# Pairing a minibinder with a strand of a collagen NC1 domain

An exposed β-strand poses a particular chemical problem. Its backbone offers hydrogen bonds that water already satisfies, so a binder must replace that water with a well-aligned strand while fitting its side chains among nearby aromatic rings and carboxylates. Here the target is a fibrillar collagen NC1 domain-containing protein from Osteoglossocephalai, and the binder is a 65-residue miniprotein. All structures are models, so every effect on binding is a prediction, not a measurement.

Target sequence: MYYIDPNQGSPVDAFLVSCDFTSGGRTCLPPLQPQVPMRPWLKYSEADTFNWISTMEEGFQFEYPESNVVQMKFLRLHSKIAAQNITYTCQFETRQGSRQREIKFLSNTRQQSYLATFHDCLSNEPLGSGPQESVFNFETEDLNLLPIRDLGLFGTSNLTERFTFTVGPVCFS

Starting binder: SSNKLLVLIAIRALRDKDGETYYRYTVIVRLNGRVAVSSGEAPTAEEASRAAARARRELRAELRQ

Here is the predicted structure of the unmutated complex.
Amino acid sequence: MYYIDPNQGSPVDAFLVSCDFTSGGRTCLPPLQPQVPMRPWLKYSEADTFNWISTMEEGFQFEYPESNVVQMKFLRLHSKIAAQNITYTCQFETRQGSRQREIKFLSNTRQQSYLATFHDCLSNEPLGSGPQESVFNFETEDLNLLPIRDLGLFGTSNLTERFTFTVGPVCFS
Amino acid sequence: SSNKLLVLIAIRALRDKDGETYYRYTVIVRLNGRVAVSSGEAPTAEEASRAAARARRELRAELRQ
């Protein structure tokens, strides 16, 4: 890991930086834990409202190393674009019909969220088939909007389906 | 009051009735307080990604006017 001094003259402000030089100078900062656990997240959720994954029992926090807060401030001053991927994956469960589910992505400022939809898993595979995925790619010139800080899942009754999310690094370029 | 570009691209792998995999993409662009959406389908992830990238460019151009 490499440290970047933010040019304020203090060594204690040095940061850990993960760089992707093959992508034209893009700098990527991974979350502390990129993998949300595979669980039936909606089984115990409150119906008919959005349930934030961070506030659920044994909830998941979209945290970045504390040094990354200062690194992100530096990168936002010197970059034009921020980008991040979030990948939804689920295990198959025998169900009839595909259903669209609603999800909210909480912005880095925590002052707004972005509503999107995904289809939950539909068992239409032979036994032993791989999981289904949905990839959400965010790209913005408003660099304060990333990284995503939380996921809000719309609750409904009788959802025992297991699924997860992979939180990709936030990249500045 | 954001005038700056925000793009969300969602790509999903789906199965048809014959068990064949196909991909659906959705592109959402917000710029200058306006939002535009485009979606489509493709037989491979690579083709879906390219179609989404093309749609992103077209929607951005429409909203920059």
């Amino acid at each position: 890991m490499y440290y970047i001094d933010p040019n304020q003259g203090s060594p204690v402000d040095a940061f850990l930086v993960s760089c992707d030089f093959t992508s034209g100078g893009r700098t990527c900062l991974p979350p502390l834990q990129p993998q949300v656990p595979m669980r039936p997240w909606l089984k115990y959720s409150e119906a008919d409202t959005f349930n934030w994954i961070s506030t659920m029992e044994e909830g998941f926090q979209f945290e970045y190393p504390e040094s990354n807060v200062v690194q992100m401030k530096f990168l936002r001053l010197h970059s034009k674009i921020a980008a991040q991927n979030i990948t939804y994956t689920c295990q198959f469960e025998t169900r009839q019909g595909s259903r669209q589910r609603e999800i909210k992505f909480l912005s880095n400022t925590r002052q707004q969220s972005y509503l999107a939809t995904f289809h939950d898993c539909l068992s239409n595979e032979p036994l032993g088939s791989g999981p289904q995925e949905s990839v959400f790619n965010f790209e913005t010139e408003d660099l304060n909007l990333l990284p995503i800080r939380d996921l809000g899942l719309f609750g409904t009754s009788n959802l025992t389906e297991r699924f997860t999310f992979t939180v990709g690094p936030v990249c500045f370029s | 009051s954001s005038n700056k570009l925000l793009v969300l691209i969602a790509i999903r792998a789906l199965r048809d009735k014959d068990g064949e995999t196909y991909y659906r993409y959705t592109v959402i662009v917000r710029l200058n307080g306006r939002v535009a959406v485009s979606s489509g389908e493709a037989p491979t992830a690579e083709e879906a990604s390219r179609a989404a990238a093309r749609a992103r460019r077209e929607l951005r151009a429409e909203l920059r006017q």

At the start, the backbone of binder L5, V7, I9, I11 and A13 pairs with target E141, E139, N137, V135 and E133, respectively. Binder L6, L8 and A10 lie against a target patch that includes Y114, F136 and F138. From the binder's helix, R56 and R60 form salt bridges to target E139 and E141.

Each mutant is compared with the baseline, meaning the best design so far. Swaps always refer to binder residues.

## V7->K

When introduced into this binder, V7->K is predicted to impair binding severely. V7, on the first strand, hydrogen-bonds to target E139 through its backbone. A lysine beside a glutamate looks attractive, but the mutant has no reliable docked structure. This position may tolerate a long side chain poorly.

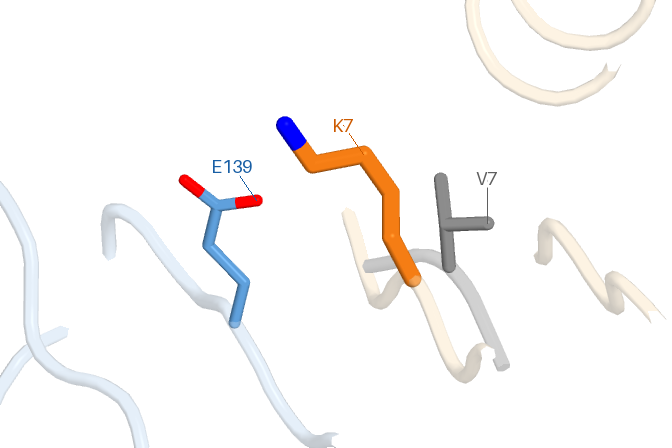
V7->K beside target E139, with the old side chain gray, the new one orange and target residues blue. Throughout, dashed lines are the polar contacts of just the one model drawn; only those that persist from model to model count as bonds in the text.

## K4->R and L5->I

With K4->R and L5->I installed, the binder is expected to prove far inferior. Both loop residues rest against target E141; K4 also touches D142, and L5 makes backbone hydrogen bonds to T140 and E141. The swaps preserve charge and hydrophobicity, yet no dependable pose emerges. Shape may matter here, though neither swap can be singled out.

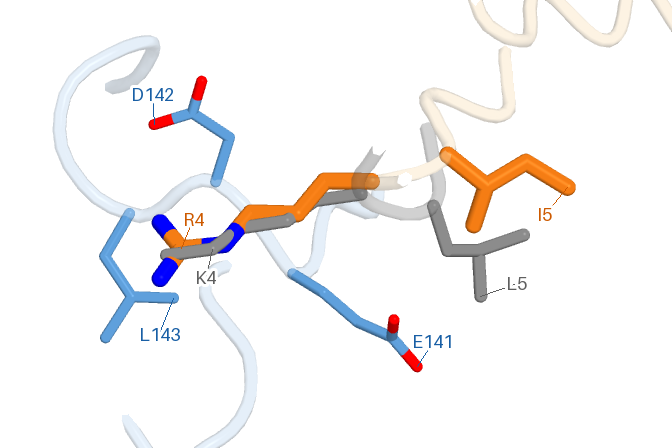
K4->R and L5->I near target E141, D142 and L143.

## R30->I

As a result of R30->I, predicted affinity decreases sharply. R30, on the second strand, only grazes target Q112, Y114 and L145, yet the isoleucine mutant cannot be placed with confidence. Such faint contacts do not explain so large a loss.

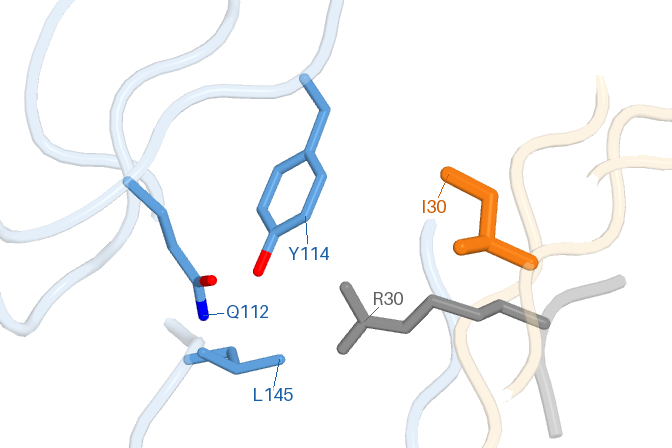
R30->I near target Q112, Y114 and L145.

## R15->K

Versus the baseline, R15->K is predicted to bind worse. At the end of the first strand, lysine lies against target E125 as arginine does, and binder R12 gains a hydrogen bond to the backbone of target D120. The contacts leave the decline unexplained, but positive charge alone appears insufficient.

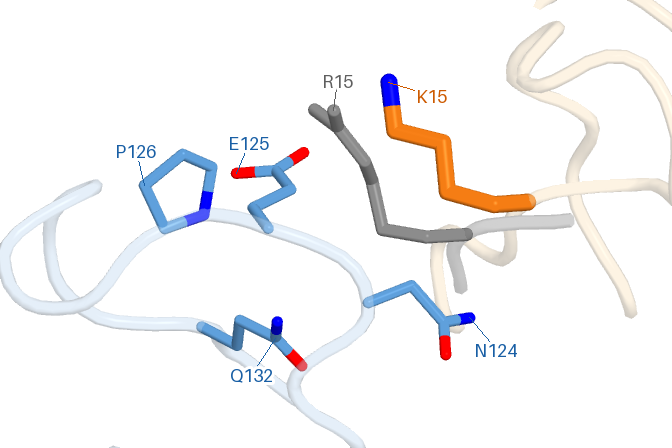
R15->K near target N124, E125, P126 and Q132.

## R30->N and R60->K

With R30->N and R60->K, the modeled association seems to deteriorate badly. The swaps shorten the side chain near target Y114 and alter the helix's salt-bridge partner for target E141. No convincing complex forms. Since another swap at 30 is damaging alone, the lysine need not be responsible.

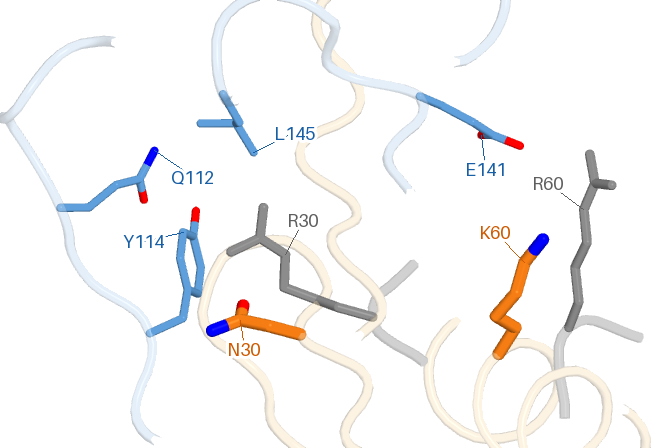
R30->N and R60->K with target Q112, Y114, E141 and L145.

## L8->H and A10->V

When introduced together, L8->H and A10->V are predicted to impair binding greatly. In the baseline, L8 meets target F136 and F138, and A10 meets F136; the mutant finds no trustworthy pose. Burying a polar imidazole against phenyl rings could be costly, but the valine's effect is not separated from it.

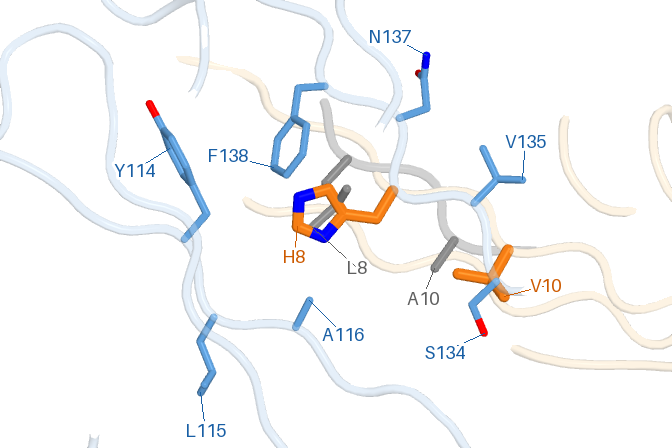
L8->H and A10->V among target residues including Y114, A116 and F138.

## K4->N and L8->I

With K4->N and L8->I installed, the binder should prove much inferior in the model. Asparagine removes a positive charge beside target E141 and D142, while isoleucine reshapes the side chain facing target F136 and F138. The docking becomes uncertain, and either change could be the cause.

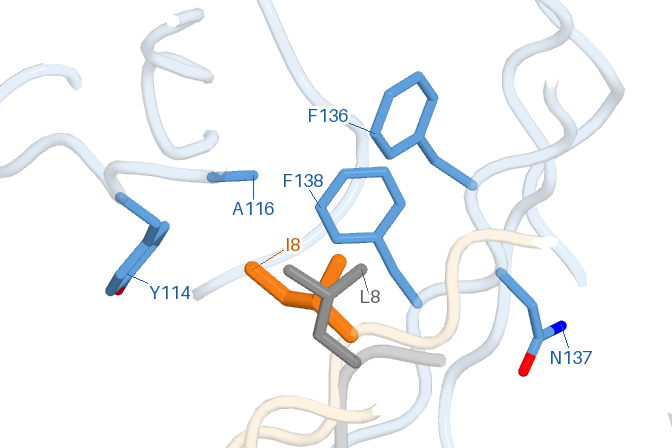
L8->I near target Y114, A116, F136, N137 and F138.

## K4->P and R15->F

As a result of K4->P and R15->F, computed affinity falls steeply. Each swap takes a cation away from target carboxylates, E141 and D142 at one end of the strand and E125 at the other. Proline also constrains the loop. Either could account for the lack of a credible pose.

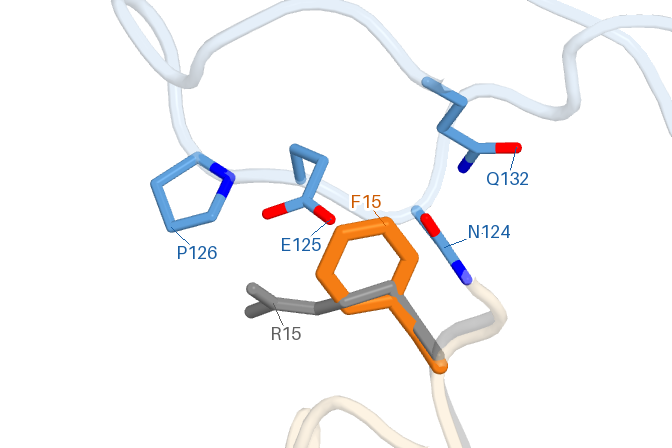
R15->F near target E125 and its neighbors, with the mutant laid onto the baseline's pose.

## A13->I and R60->N

Versus the baseline, the mutant with A13->I and R60->N is expected to bind worse. I13 keeps the backbone bond to target E133, but short, neutral N60 loses the salt bridge to target E141, and the binder shifts. The lost ion pair is a plausible cause, as is the added bulk at 13.

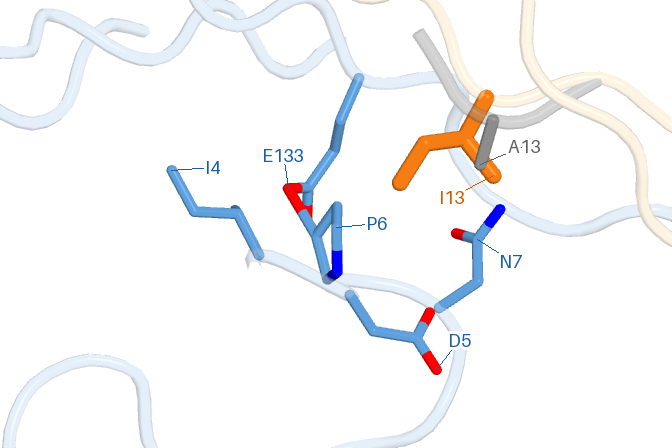
A13->I near target I4, D5, P6, N7 and E133, with the old binder laid onto the new pose.

## V7->I

With V7->I, the predicted association seems to deteriorate. The backbone bond to target E139 survives, but the binder moves and its R60 loses the salt bridge to target E141. Together with the lysine result, this suggests that position 7 has little room to spare.

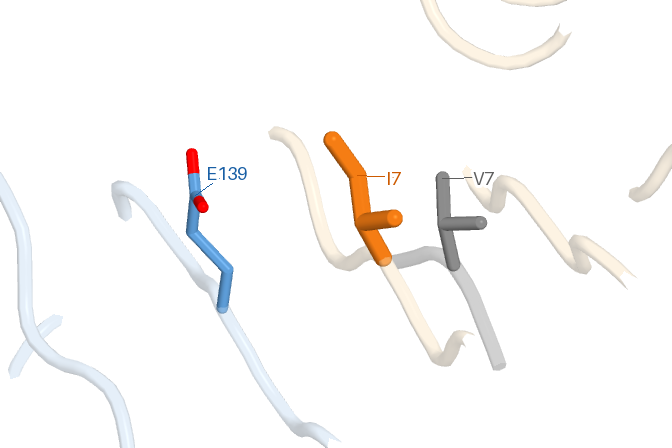
V7->I beside target E139.

## L5->H and V7->Y

When introduced into this binder, L5->H and V7->Y are predicted to impair binding heavily. Both put rings on residues whose backbones pair with the target, at E141 and E139, and no well-defined complex results. Tyrosine fits the idea of crowding at 7, although histidine may contribute.

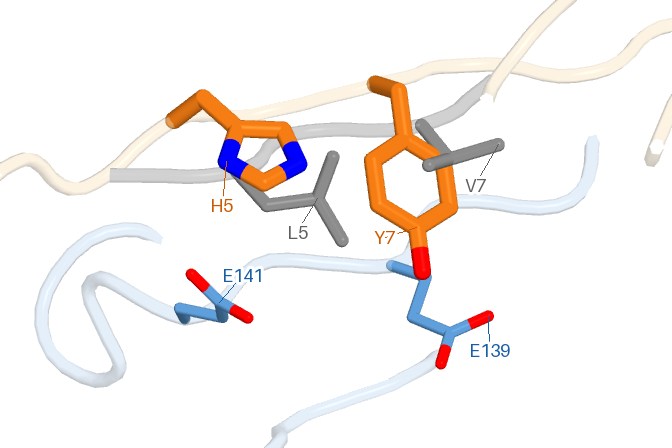
L5->H and V7->Y beside target E139 and E141.

## L5->I and R15->L

With L5->I and R15->L installed, the binder is predicted to prove far inferior. Isoleucine branches close to the backbone that bonds to target T140 and E141, and leucine removes the charge beside target E125. The model again settles on no reliable pose. L5->I is never tested alone, so its share is unclear.

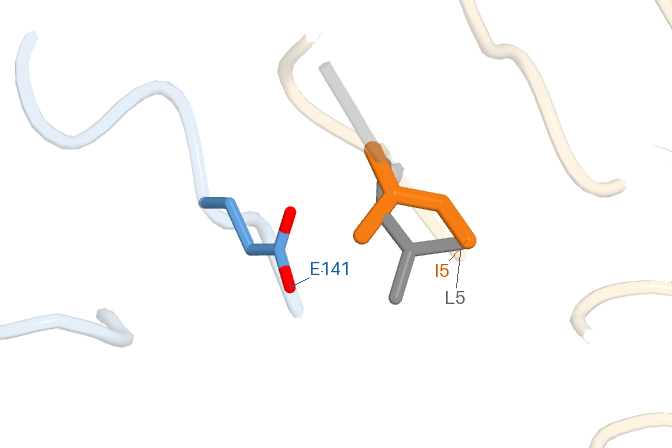
L5->I beside target E141.

## A10->I

As a result of A10->I, predicted affinity increases greatly. Like alanine, isoleucine contacts target F136, but it offers more hydrophobic surface and favors β-strand geometry. The binder shifts, and its R12 gains a hydrogen bond to the backbone of target D120. Fuller packing is a likely explanation; the earlier valine came with L8->H, which could have hidden a benefit. This mutant becomes the baseline.

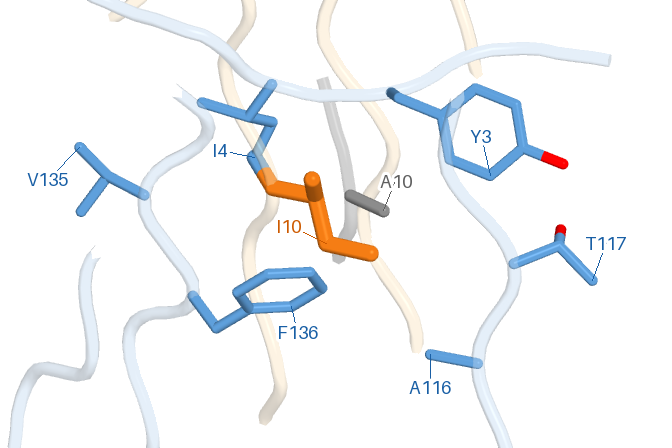
A10->I among target Y3, I4, A116, T117, V135 and F136.

## K4->V

Versus the new baseline, K4->V is predicted to bind much worse. Lysine lies against target E141 and D142, whereas valine meets target Y114, F138, T140 and L145 in a different docking arrangement. New hydrophobic contacts are no guarantee of improvement. Lysine may help hold the strand in register, and since arginine came paired with L5->I, whether another cation would serve remains open.

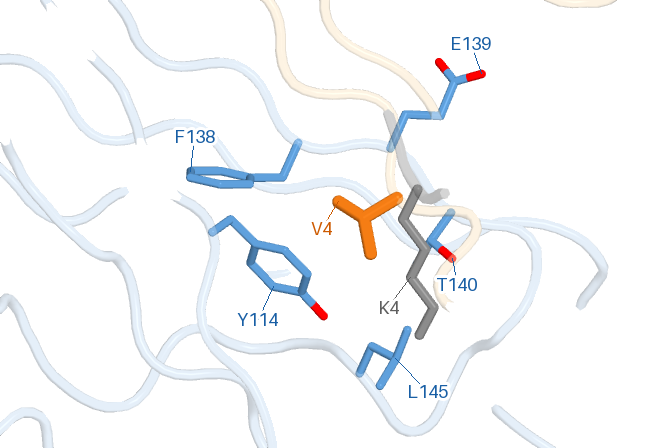
K4->V near target Y114, F138, E139, T140 and L145, with the old binder laid onto the new pose.

## R30->G

With R30->G, the computed association seems to deteriorate greatly. In this baseline R30 hydrogen-bonds to target Q112, while glycine makes no lasting contact. The binder shifts, its I28 meets target A116, and its S1 loses a backbone bond to target D142. Isoleucine and asparagine mutants also fare badly, so arginine's length or charge may support the fold or its placement.

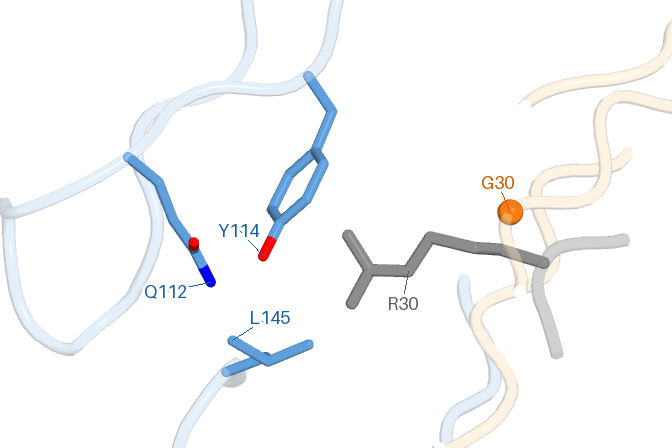
R30->G near target Q112, Y114 and L145.

## I11->V and S49->A

When introduced together, I11->V and S49->A are predicted to improve binding. V11 keeps the backbone bond to target V135 and now touches target V12 and L16. In the binder's helix, A49 meets target F15 as serine does, without the hydroxyl. Binder Y23 and E46 gain contacts with target V12 and F15, respectively, although R30 loses its bond to target Q112.

Smaller, nonpolar side chains may let the binder settle against this helical face of the target. Neither swap is isolated, and both enter the baseline.

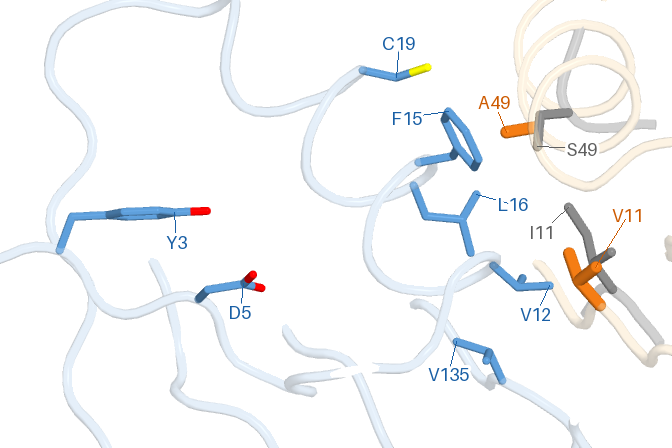
I11->V and S49->A among target residues including V12, F15, L16 and V135.

## V7->A and L8->V

With V7->A and L8->V installed, the binder is expected to prove superior. A7 preserves the backbone bond to target E139, and V8 keeps target F138 while trading F136 for Y114. Binder I9 now reaches target L16, A53 reaches C19, and R56 hydrogen-bonds to N137; binder L6 lets go of target T140.

Reduced bulk may allow a closer approach, consistent with the larger residues tried at 7. The credit belongs to the pair, and both swaps are carried forward.

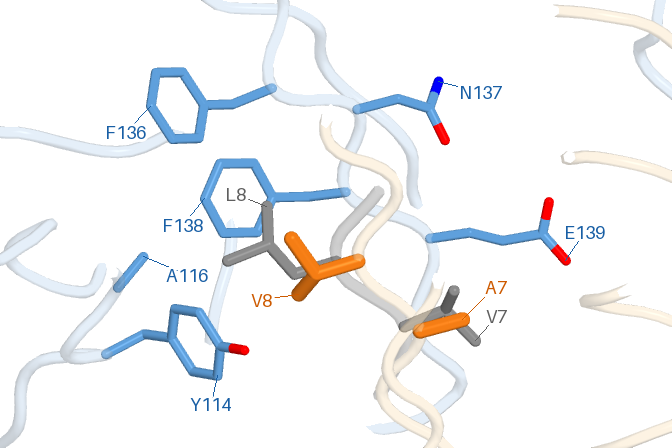
V7->A and L8->V with target Y114, A116 and F136 through E139.

## V8->L and R64->A

As a result of V8->L and R64->A, predicted affinity roughly holds. Leucine returns to target F136 and F138. The helix loses R64's salt bridge to target E141, but binder R60 switches from target E139 to E141, and binder R15 gains contact with target S129. Position 8 appears to accept either side chain, and neighboring arginines may cover for one another. The baseline is unchanged.

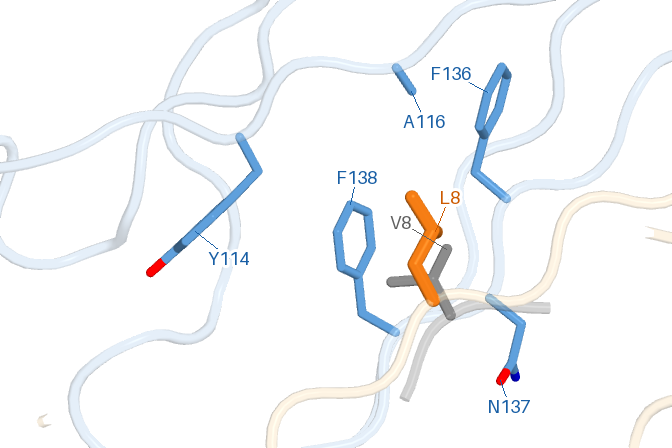
V8->L near target Y114, A116, F136, N137 and F138.

## V8->P and R56->Q

Versus the baseline, the mutant with V8->P and R56->Q is predicted to bind far worse. P8 touches target Y114, A116, F136 and F138, but proline lacks an amide hydrogen and suits a strand poorly. Q56 loses arginine's hydrogen bond to target N137 and salt bridge to E139.

The binder shifts: its L6 pairs with the backbone of target S113 and L115, its K4 leaves target E141 and D142, and its L5 loses the bond to target T140. Either swap could drive this rearrangement.

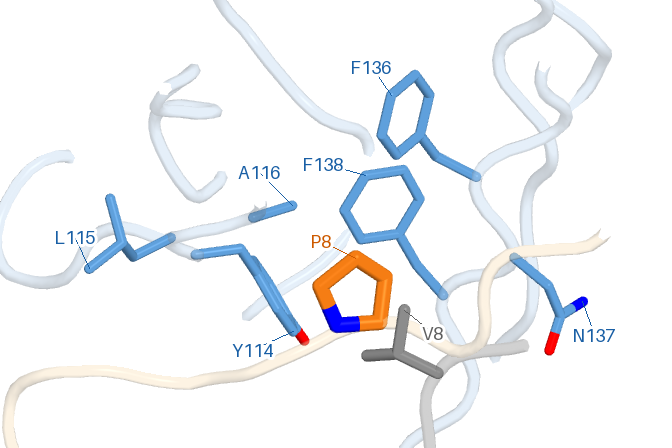
V8->P near target Y114, L115, A116, F136, N137 and F138.

## The final design

The best design combines V7->A, L8->V, A10->I, I11->V and S49->A. It has a confidently modeled interface and is predicted to bind far better than the starting binder.

Final binder: SSNKLLAVIIVRALRDKDGETYYRYTVIVRLNGRVAVSSGEAPTAEEAARAAARARRELRAELRQ

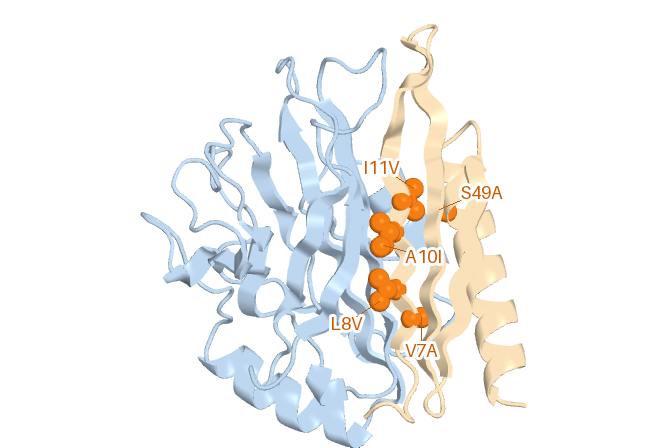
The final complex, with the target pale blue, the binder pale orange and side chains that differ from the start as orange spheres.

## What this target wants

The predictions favor continuous backbone pairing from binder positions 5, 7, 9, 11 and 13 to the target's E133–E141 stretch. Position 7 does best when small. Position 8 takes valine or leucine against the target's aromatic patch, and isoleucine at 10, facing target F136, gives the clearest single-swap gain. Compact nonpolar residues at binder 11 and 49, tested as a pair, suit target V12, F15 and L16.

Around this core, the models favor keeping binder K4 and L5 beside target E141, R15 at the strand's far end, and R30 despite its sparse contacts. Helix arginines, including R56 and R60, complement target E139 and E141, while R64 looks dispensable. The predictions argue against enlarging position 7 or making position 4 hydrophobic and, less firmly because those swaps came in pairs, against histidine or proline at 8 and neutral residues at 56 or 60.